# A helical minibinder for a D-Ala-D-Ala carboxypeptidase family protein

The target is a metallohydrolase of the D-Ala-D-Ala carboxypeptidase family, from Pseudomonadota.

Target sequence: MMILRSEYARPHFRWDELRCRGCNGSCSYSVDGKPLANPTERSLDKLEALRVALGVPLHLNSASRCPLHNARVGGAPLSQHRATSTLQSTAFDIMLTKGIDKWELIRAAEEVGFGGIGVNYRSFVHVDDRGHKARW

The site includes a helical stretch bearing Pro67, Leu68, Asn70, Ala71, Arg72 and Val73, followed by a loop from Gly74 to Leu78. Further loop residues complete it: Ser28, Tyr29, Arg82, Leu87, Gly131 and His132. The binder has 77 residues and meets this surface with three helices.

Starting binder: QLSPGEQQKRLLERFEELGREDLFLEFQDELEEEYEALEAEYEARGGSEEDYKEMEKENEKLFERFAERMEEVLASQ

A model of the two together, with the target as the first chain:
């Protein structure tokens, strides 16, 4: 059994890359001087499975967003990126970096079971673990 | 026409101009409680795909009511 070091949320994803990008740990949603990260365990399992299935590093443009950051960036009021200390996020924006085929990413995201998949963006694909199928 | 996200962003900006982002956050906490209550109701119905689609429409109406309340607070300043 491999013991995951505390800086990792999953074998291929550090907590630091999952944190809200709206501050440097100074806002009221920050925990222990660090921006909030509170994704569900199930969404993290799917993200890790996606990474393993694709076999290449995934870089996140966004994961958890506190309510202030979500509002400031124009995110939806019910965005799956929203998180607080008691509300868990389920969403990840996966950058379309060199070496990532967009169609393969979408297909793998469906295969690992993400309910929400948003593809109407030039530089990333949005995935989330909502309880139903949504595509845009 | 503004999307709900754009409406929310502009409401936050107006509360920030007043130095009252604390009020915006209080509305966010209330809204989250109402969203959770709606989700529980629809899951008790079975949580089908049709249930979730209906829930999404109700959540939009809920946000619209909260946006109206926020506008009333802003107008009273």
């Amino acid at each position: 059994m491999m013991i995951l070091r505390s800086e990792y949320a999953r074998p291929h994803f550090r907590w630091d890359e999952l944190r809200c990008r709206g501050c440097n740990g100074s806002c009221s949603y920050s925990v222990d001087g660090k921006p909030l990260a509170n994704p569900t365990e199930r969404s993290l399992d799917k993200l890790e499975a996606l990474r393993v299935a694709l076999g290449v590093p995934l870089h996140l443009n966004s994961a958890s967003r506190c309510p202030l950051h979500n509002a400031r960036v124009g995110g939806a009021p019910l965005s799956q990126h929203r998180a607080t200390s008691t509300l868990q996020s389920t969403a990840f924006d996966i950058m379309l970096t060199k070496g990532i085929d967009k169609w393969e990413l979408i297909r793998a995201a469906e295969e690992v079971g993400f309910g929400g998949i948003g593809v109407n963006y030039r530089s990333f694909v949005h995935v989330d673990d909502r309880g139903h199928k949504a595509r845009w | 026409q503004l999307s709900p996200g754009e409406q929310q962003k502009r409401l936050l900006e107006r509360f920030e101009e007043l130095g009252r982002e604390d009020l915006f956050l209080e509305f966010q906490d209330e809204l989250e409680e109402e969203y959770e209550a709606l989700e529980a109701e629809y899951e008790a119905r079975g949580g089908s795909e049709e249930d979730y689609k209906e829930m999404e429409k109700e959540n939009e109406k809920l946000f619209e009511r909260f946006a109206e309340r926020m506008e009333e607070v802003l107008a009273s300043q």

All structures and outcomes here are computational predictions, and none is an experimental measurement. Each candidate carries one binder substitution and is compared with the baseline, the best design up to that point.

## Binder glutamates near Arg72, Gly74 and Arg82

The first candidate, p.Glu16Gln, alters a helix 1 glutamate that forms a salt bridge with the target's Arg72. It performs on a par with the baseline in silico and is not kept. Gln16 only grazes Arg72, while binder Glu21 gains a contact with target Leu68. The bridge seems dispensable, perhaps because Glu21 also pairs with Arg72 in the starting design.

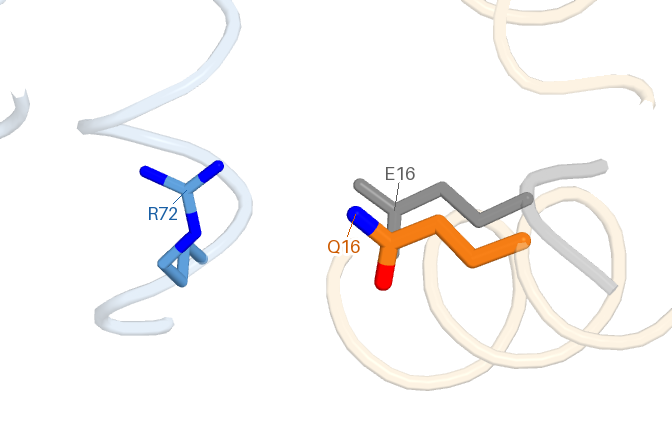
Close-up of p.Glu16Gln with target Arg72, showing the old side chain in gray, the new one in orange and the target in blue. In every panel, a dashed line is a polar contact in that particular model; a bond that most other predictions lack is treated as absent in the text.

Also in helix 1, p.Glu6Asp shortens a side chain that just brushes the target's Gly74. The prediction is essentially unchanged, and Glu6 stays. Aspartate makes the same faint contact, so side-chain length probably matters little at this edge.

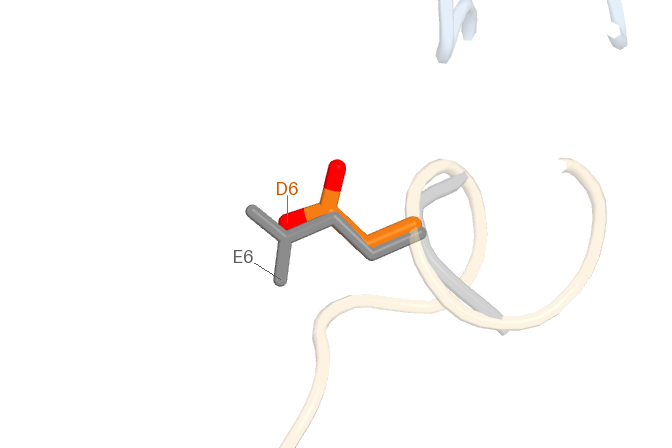
Close-up of p.Glu6Asp, with no target residue near enough to be drawn.

In helix 2, binder Glu32 pairs with the target's Arg82 and rests against its Leu87. With p.Glu32Val, the candidate matches the baseline without displacing it. Valine keeps the Leu87 contact but cannot form the salt bridge, and the hydrogen bond from binder Glu56 to target His132 also disappears. Neither polar link appears essential.

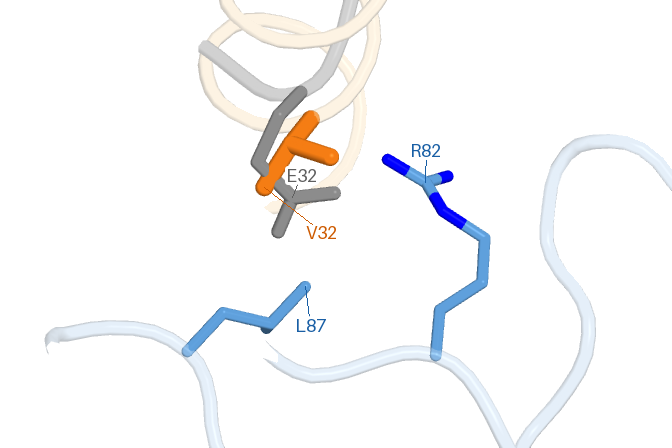
Close-up of p.Glu32Val with target Arg82 and Leu87.

The substitution p.Glu6Asn removes the charge from the residue skimming target Gly74. In silico the result is a tie, so the baseline holds. Asn6 remains at the fringe of the interface. Farther off, binder Glu32 loses its bridge to target Arg82, again at no evident cost.

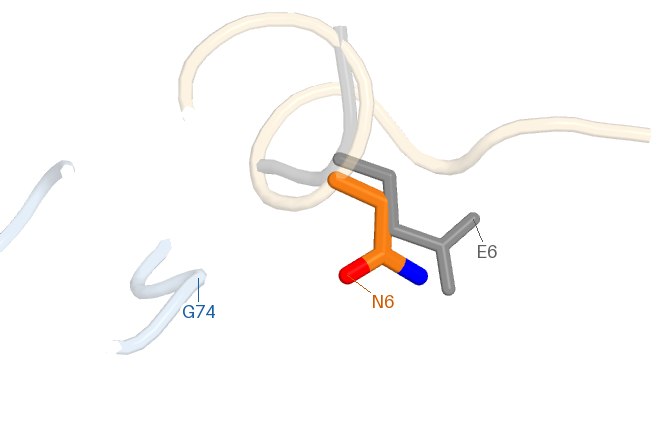
Close-up of p.Glu6Asn with target Gly74.

## Helix 2 opposite Ala71

Binder Phe24 lays its ring against the target's Ala71, and p.Phe24Tyr adds a hydroxyl to that ring. This candidate underperforms in silico and is dropped. Tyr24 hardly reaches Ala71, and binder Glu32 leaves target Leu87. Binder Gln8 gains a hydrogen bond to the backbone of target Gly75, and binder Glu49 meets target His132, but these do not compensate. The hydroxyl may keep the ring from settling against the nonpolar methyl group of Ala71.

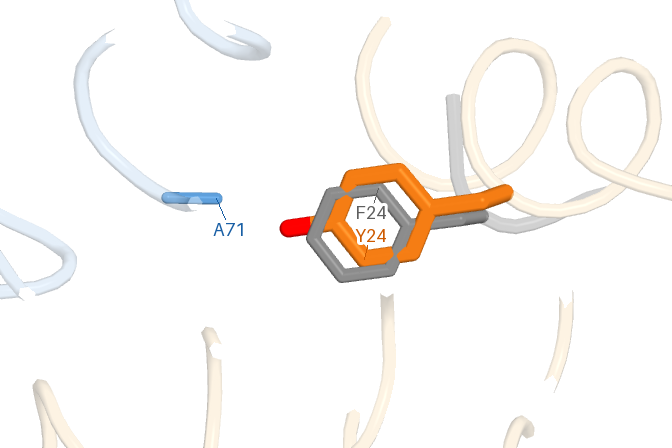
Close-up of p.Phe24Tyr with target Ala71.

With p.Phe24Arg, a flexible, positively charged side chain replaces the ring on target Ala71. The candidate underperforms by a wide margin in silico, and Phe24 is retained. The binder can no longer be placed reliably, so there are no new contacts to read. A charge is plausibly a poor substitute for a flat, nonpolar surface here.

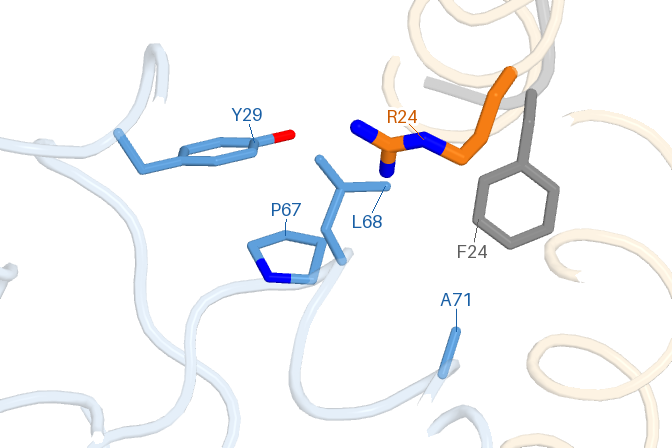
Close-up of p.Phe24Arg laid onto the earlier design's pose, with target Tyr29, Pro67, Leu68 and Ala71.

## Helix 1 from Ala71 to Pro77

Binder Gln8 touches both Ala71 and Pro77 of the target, and p.Gln8Ala trims it to a methyl group. Predicted performance stays level, and the substitution is set aside. Ala8 has only a light contact with Pro77. Binder Lys9 picks up Ala71, while binder Leu12 lets go of Arg72. A neighbor may be covering for the missing atoms.

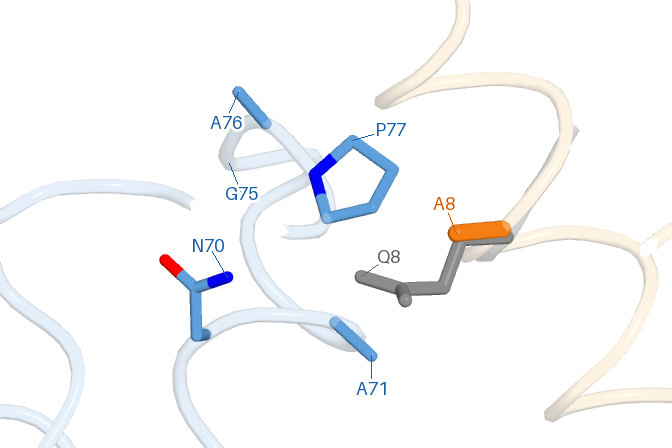
Close-up of p.Gln8Ala with target Asn70, Ala71, Gly75, Ala76 and Pro77.

Next, p.Gln8Leu puts a nonpolar side chain in the glutamine's place between target Ala71 and Pro77. It neither outperforms nor underperforms the baseline in silico, so Gln8 remains. Leucine preserves both contacts, suggesting that an uncharged residue of similar size fits without adding anything.

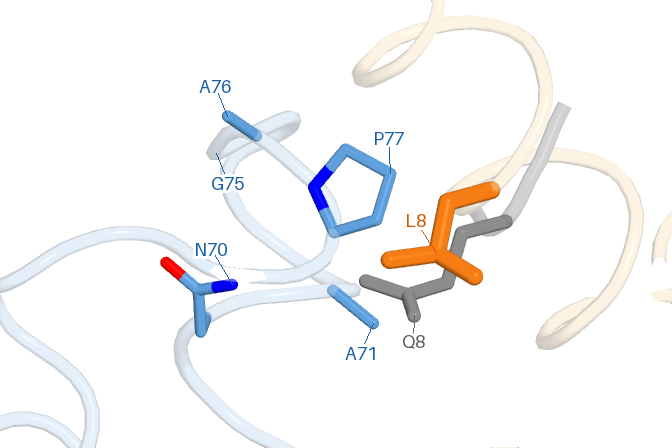
Close-up of p.Gln8Leu with target Asn70, Ala71, Gly75, Ala76 and Pro77.

Near the start of helix 1, binder Pro4 sits against the target's Pro77. The candidate p.Pro4Met comes out even with the baseline and is not adopted. Methionine maintains the contact, and binder Tyr35 now reaches Pro77 too. Either nonpolar side chain seems adequate at position 4.

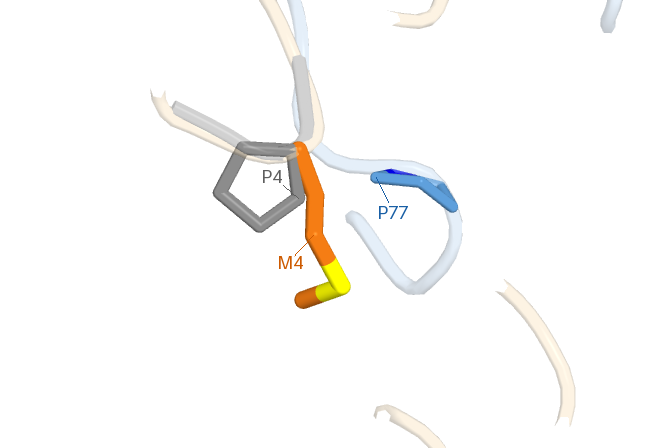
Close-up of p.Pro4Met with target Pro77.

The substitution p.Lys9Arg keeps the positive charge of a binder residue lying along target Arg72 and Gly74. No real difference emerges in silico, and Lys9 stays. Arg9 holds both contacts and adds Ala71, so a wider reach does not by itself improve the prediction.

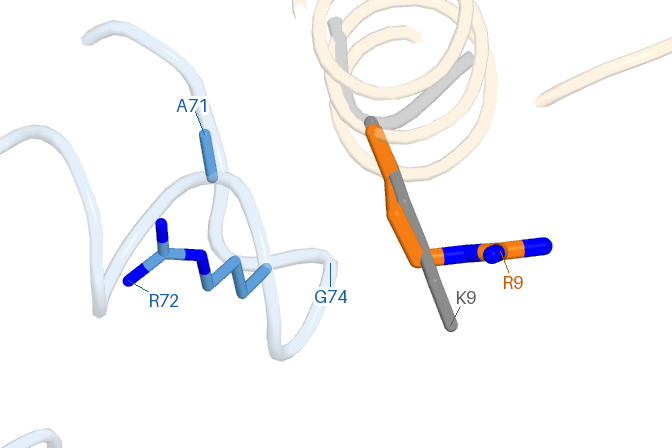
Close-up of p.Lys9Arg with target Ala71, Arg72 and Gly74.

## Helix 2 at Ala71 and Leu87

In p.Phe24Ile, the ring covering target Ala71 gives way to a branched, nonpolar side chain. The candidate heavily underperforms in silico and is discarded. Ile24 has no lasting contact with the target, and neighboring binder Leu25 loses target Leu68. Hydrophobicity alone appears insufficient. Taken with the tyrosine and arginine results, this points to a need for both the reach and the wholly nonpolar ring of phenylalanine.

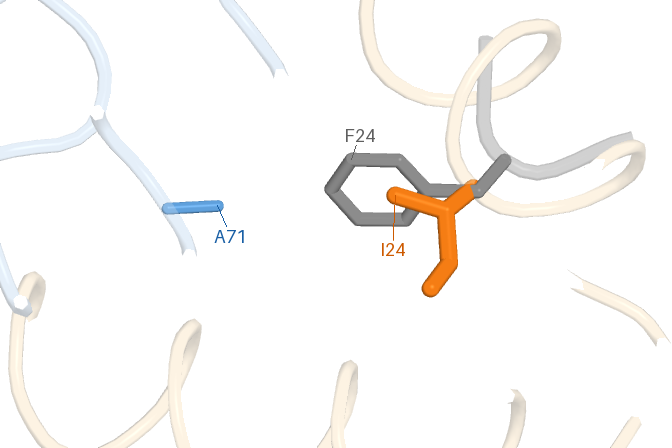
Close-up of p.Phe24Ile with target Ala71.

The substitution p.Glu32Lys reverses the charge of the binder residue that bridges to target Arg82 and touches Leu87. The candidate keeps pace with the baseline, which stands. As with valine, the Leu87 contact survives, while the salt bridge and the bond from binder Glu56 to target His132 are lost. Position 32 seems indifferent to charge, perhaps because each side chain offers Leu87 some hydrocarbon surface.

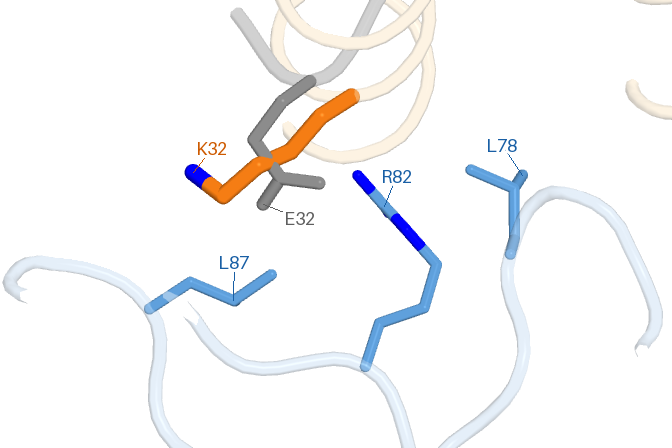
Close-up of p.Glu32Lys with target Leu78, Arg82 and Leu87.

## Around Pro77 and the target helix

With p.Gln8Lys, a positive charge replaces the neutral amide beside target Ala71 and Pro77. In silico, this candidate underperforms severely, and Gln8 is kept. No dependable binding arrangement is predicted. Since alanine and leucine are tolerated, losing the amide is an unlikely cause. More probably, this spot cannot accommodate a long, charged side chain.

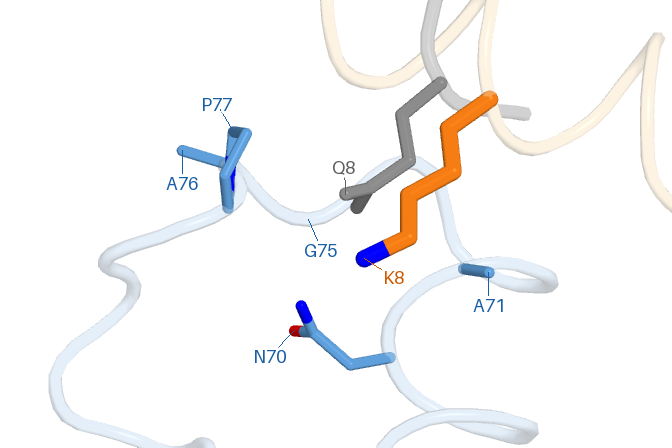
Close-up of p.Gln8Lys with target Asn70, Ala71, Gly75, Ala76 and Pro77.

On helix 3, binder Phe63 leans on the target's Pro77, and p.Phe63Trp enlarges its aromatic ring system. The candidate outperforms the baseline in silico and becomes the new one. Trp63 keeps the Pro77 contact, binder Gln8 gains a hydrogen bond to the backbone of target Gly75, and binder Leu31 meets target Leu78. Proline rings stack well on aromatic faces, so the broader indole may seat this loop more snugly.

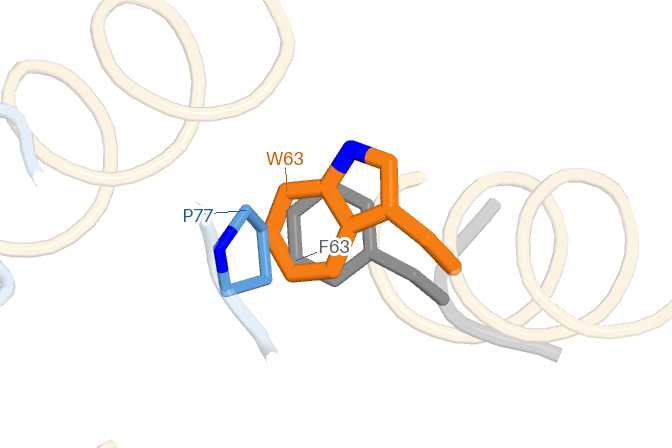
Close-up of p.Phe63Trp with target Pro77.

In the Trp63 baseline, binder Gln8 touches target Ala71 and Pro77 and bonds to the Gly75 backbone. Introducing p.Gln8Tyr gives a candidate that greatly underperforms in silico and is not carried forward. Tyr8 keeps Ala71 and Pro77 but loses the hydrogen bond. Elsewhere, binder Gln28, Tyr52 and Glu56 gain contacts with target Pro67, Gly131 and His132, respectively. The bulky ring may shift how the binder sits. The lost bond could contribute, although alanine and leucine, whose side chains cannot make it, are tolerated in the Phe63 background.

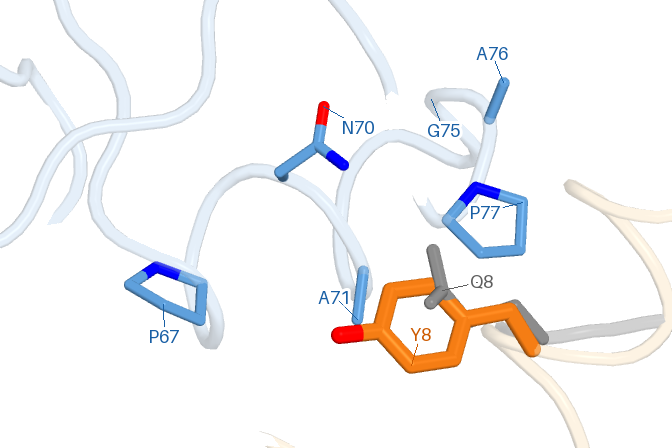
Close-up of p.Gln8Tyr with target Pro67, Asn70, Ala71, Gly75, Ala76 and Pro77.

Binder Leu12, in helix 1, lies across the target's Leu68, Ala71 and Arg72, and p.Leu12Ile moves its branch point closer to the backbone. This candidate outperforms the Trp63 baseline in silico and replaces it. Ile12 touches the same residues, while binder Leu31 loses target Leu78. The contacts do not explain the gain, though a subtly better fit to the target helix is possible.

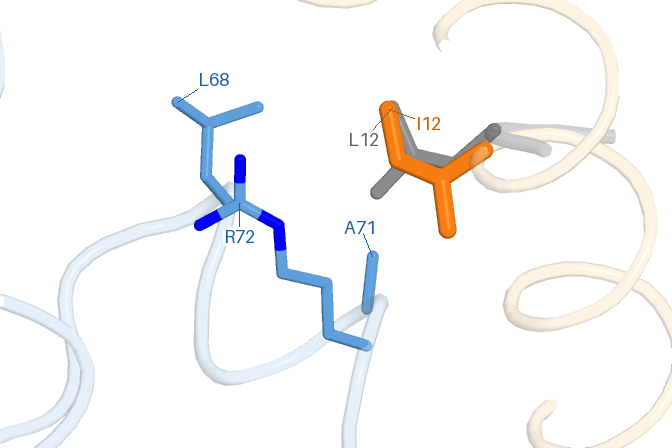
Close-up of p.Leu12Ile with target Leu68, Ala71 and Arg72.

## The assembled interface

The best design overall carries p.Leu12Ile + p.Phe63Trp. It far outperforms the starting binder in silico, and its interface is predicted with confidence.

Final binder: QLSPGEQQKRLIERFEELGREDLFLEFQDELEEEYEALEAEYEARGGSEEDYKEMEKENEKLWERFAERMEEVLASQ

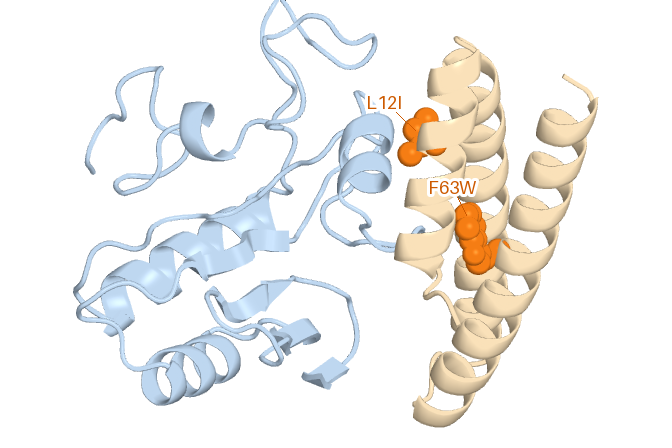
The whole final complex, with the target in pale blue, the binder in pale orange and the side chains that differ from the start as orange spheres.

## What this target wants from a binder

The predictions favor well-fitted nonpolar cover for the target's Leu68, Ala71 and Pro77. On the binder, that means phenylalanine at position 24 against Ala71, isoleucine over leucine at 12 against the target helix, and tryptophan over phenylalanine at 63 against Pro77. Position 8 suits a small or medium uncharged residue, with glutamine also able to bond to the target's Gly75 backbone.

Binder Leu25 on target Tyr29 and Leu68, Gln28 on Pro67, Tyr35 and Asn59 on Leu78, and Tyr52 on His132 fill out the modelled interface, but their preferences are untested. Binder positions 4, 6, 9, 16 and 32 accept the alternatives tried, and the salt bridges from Glu16 and Glu32 each appear optional.

The predictions argue against lysine or tyrosine at position 8, and against tyrosine, arginine or isoleucine at position 24. Both positions face the target's Ala71, where side-chain shape and polarity seem to matter most.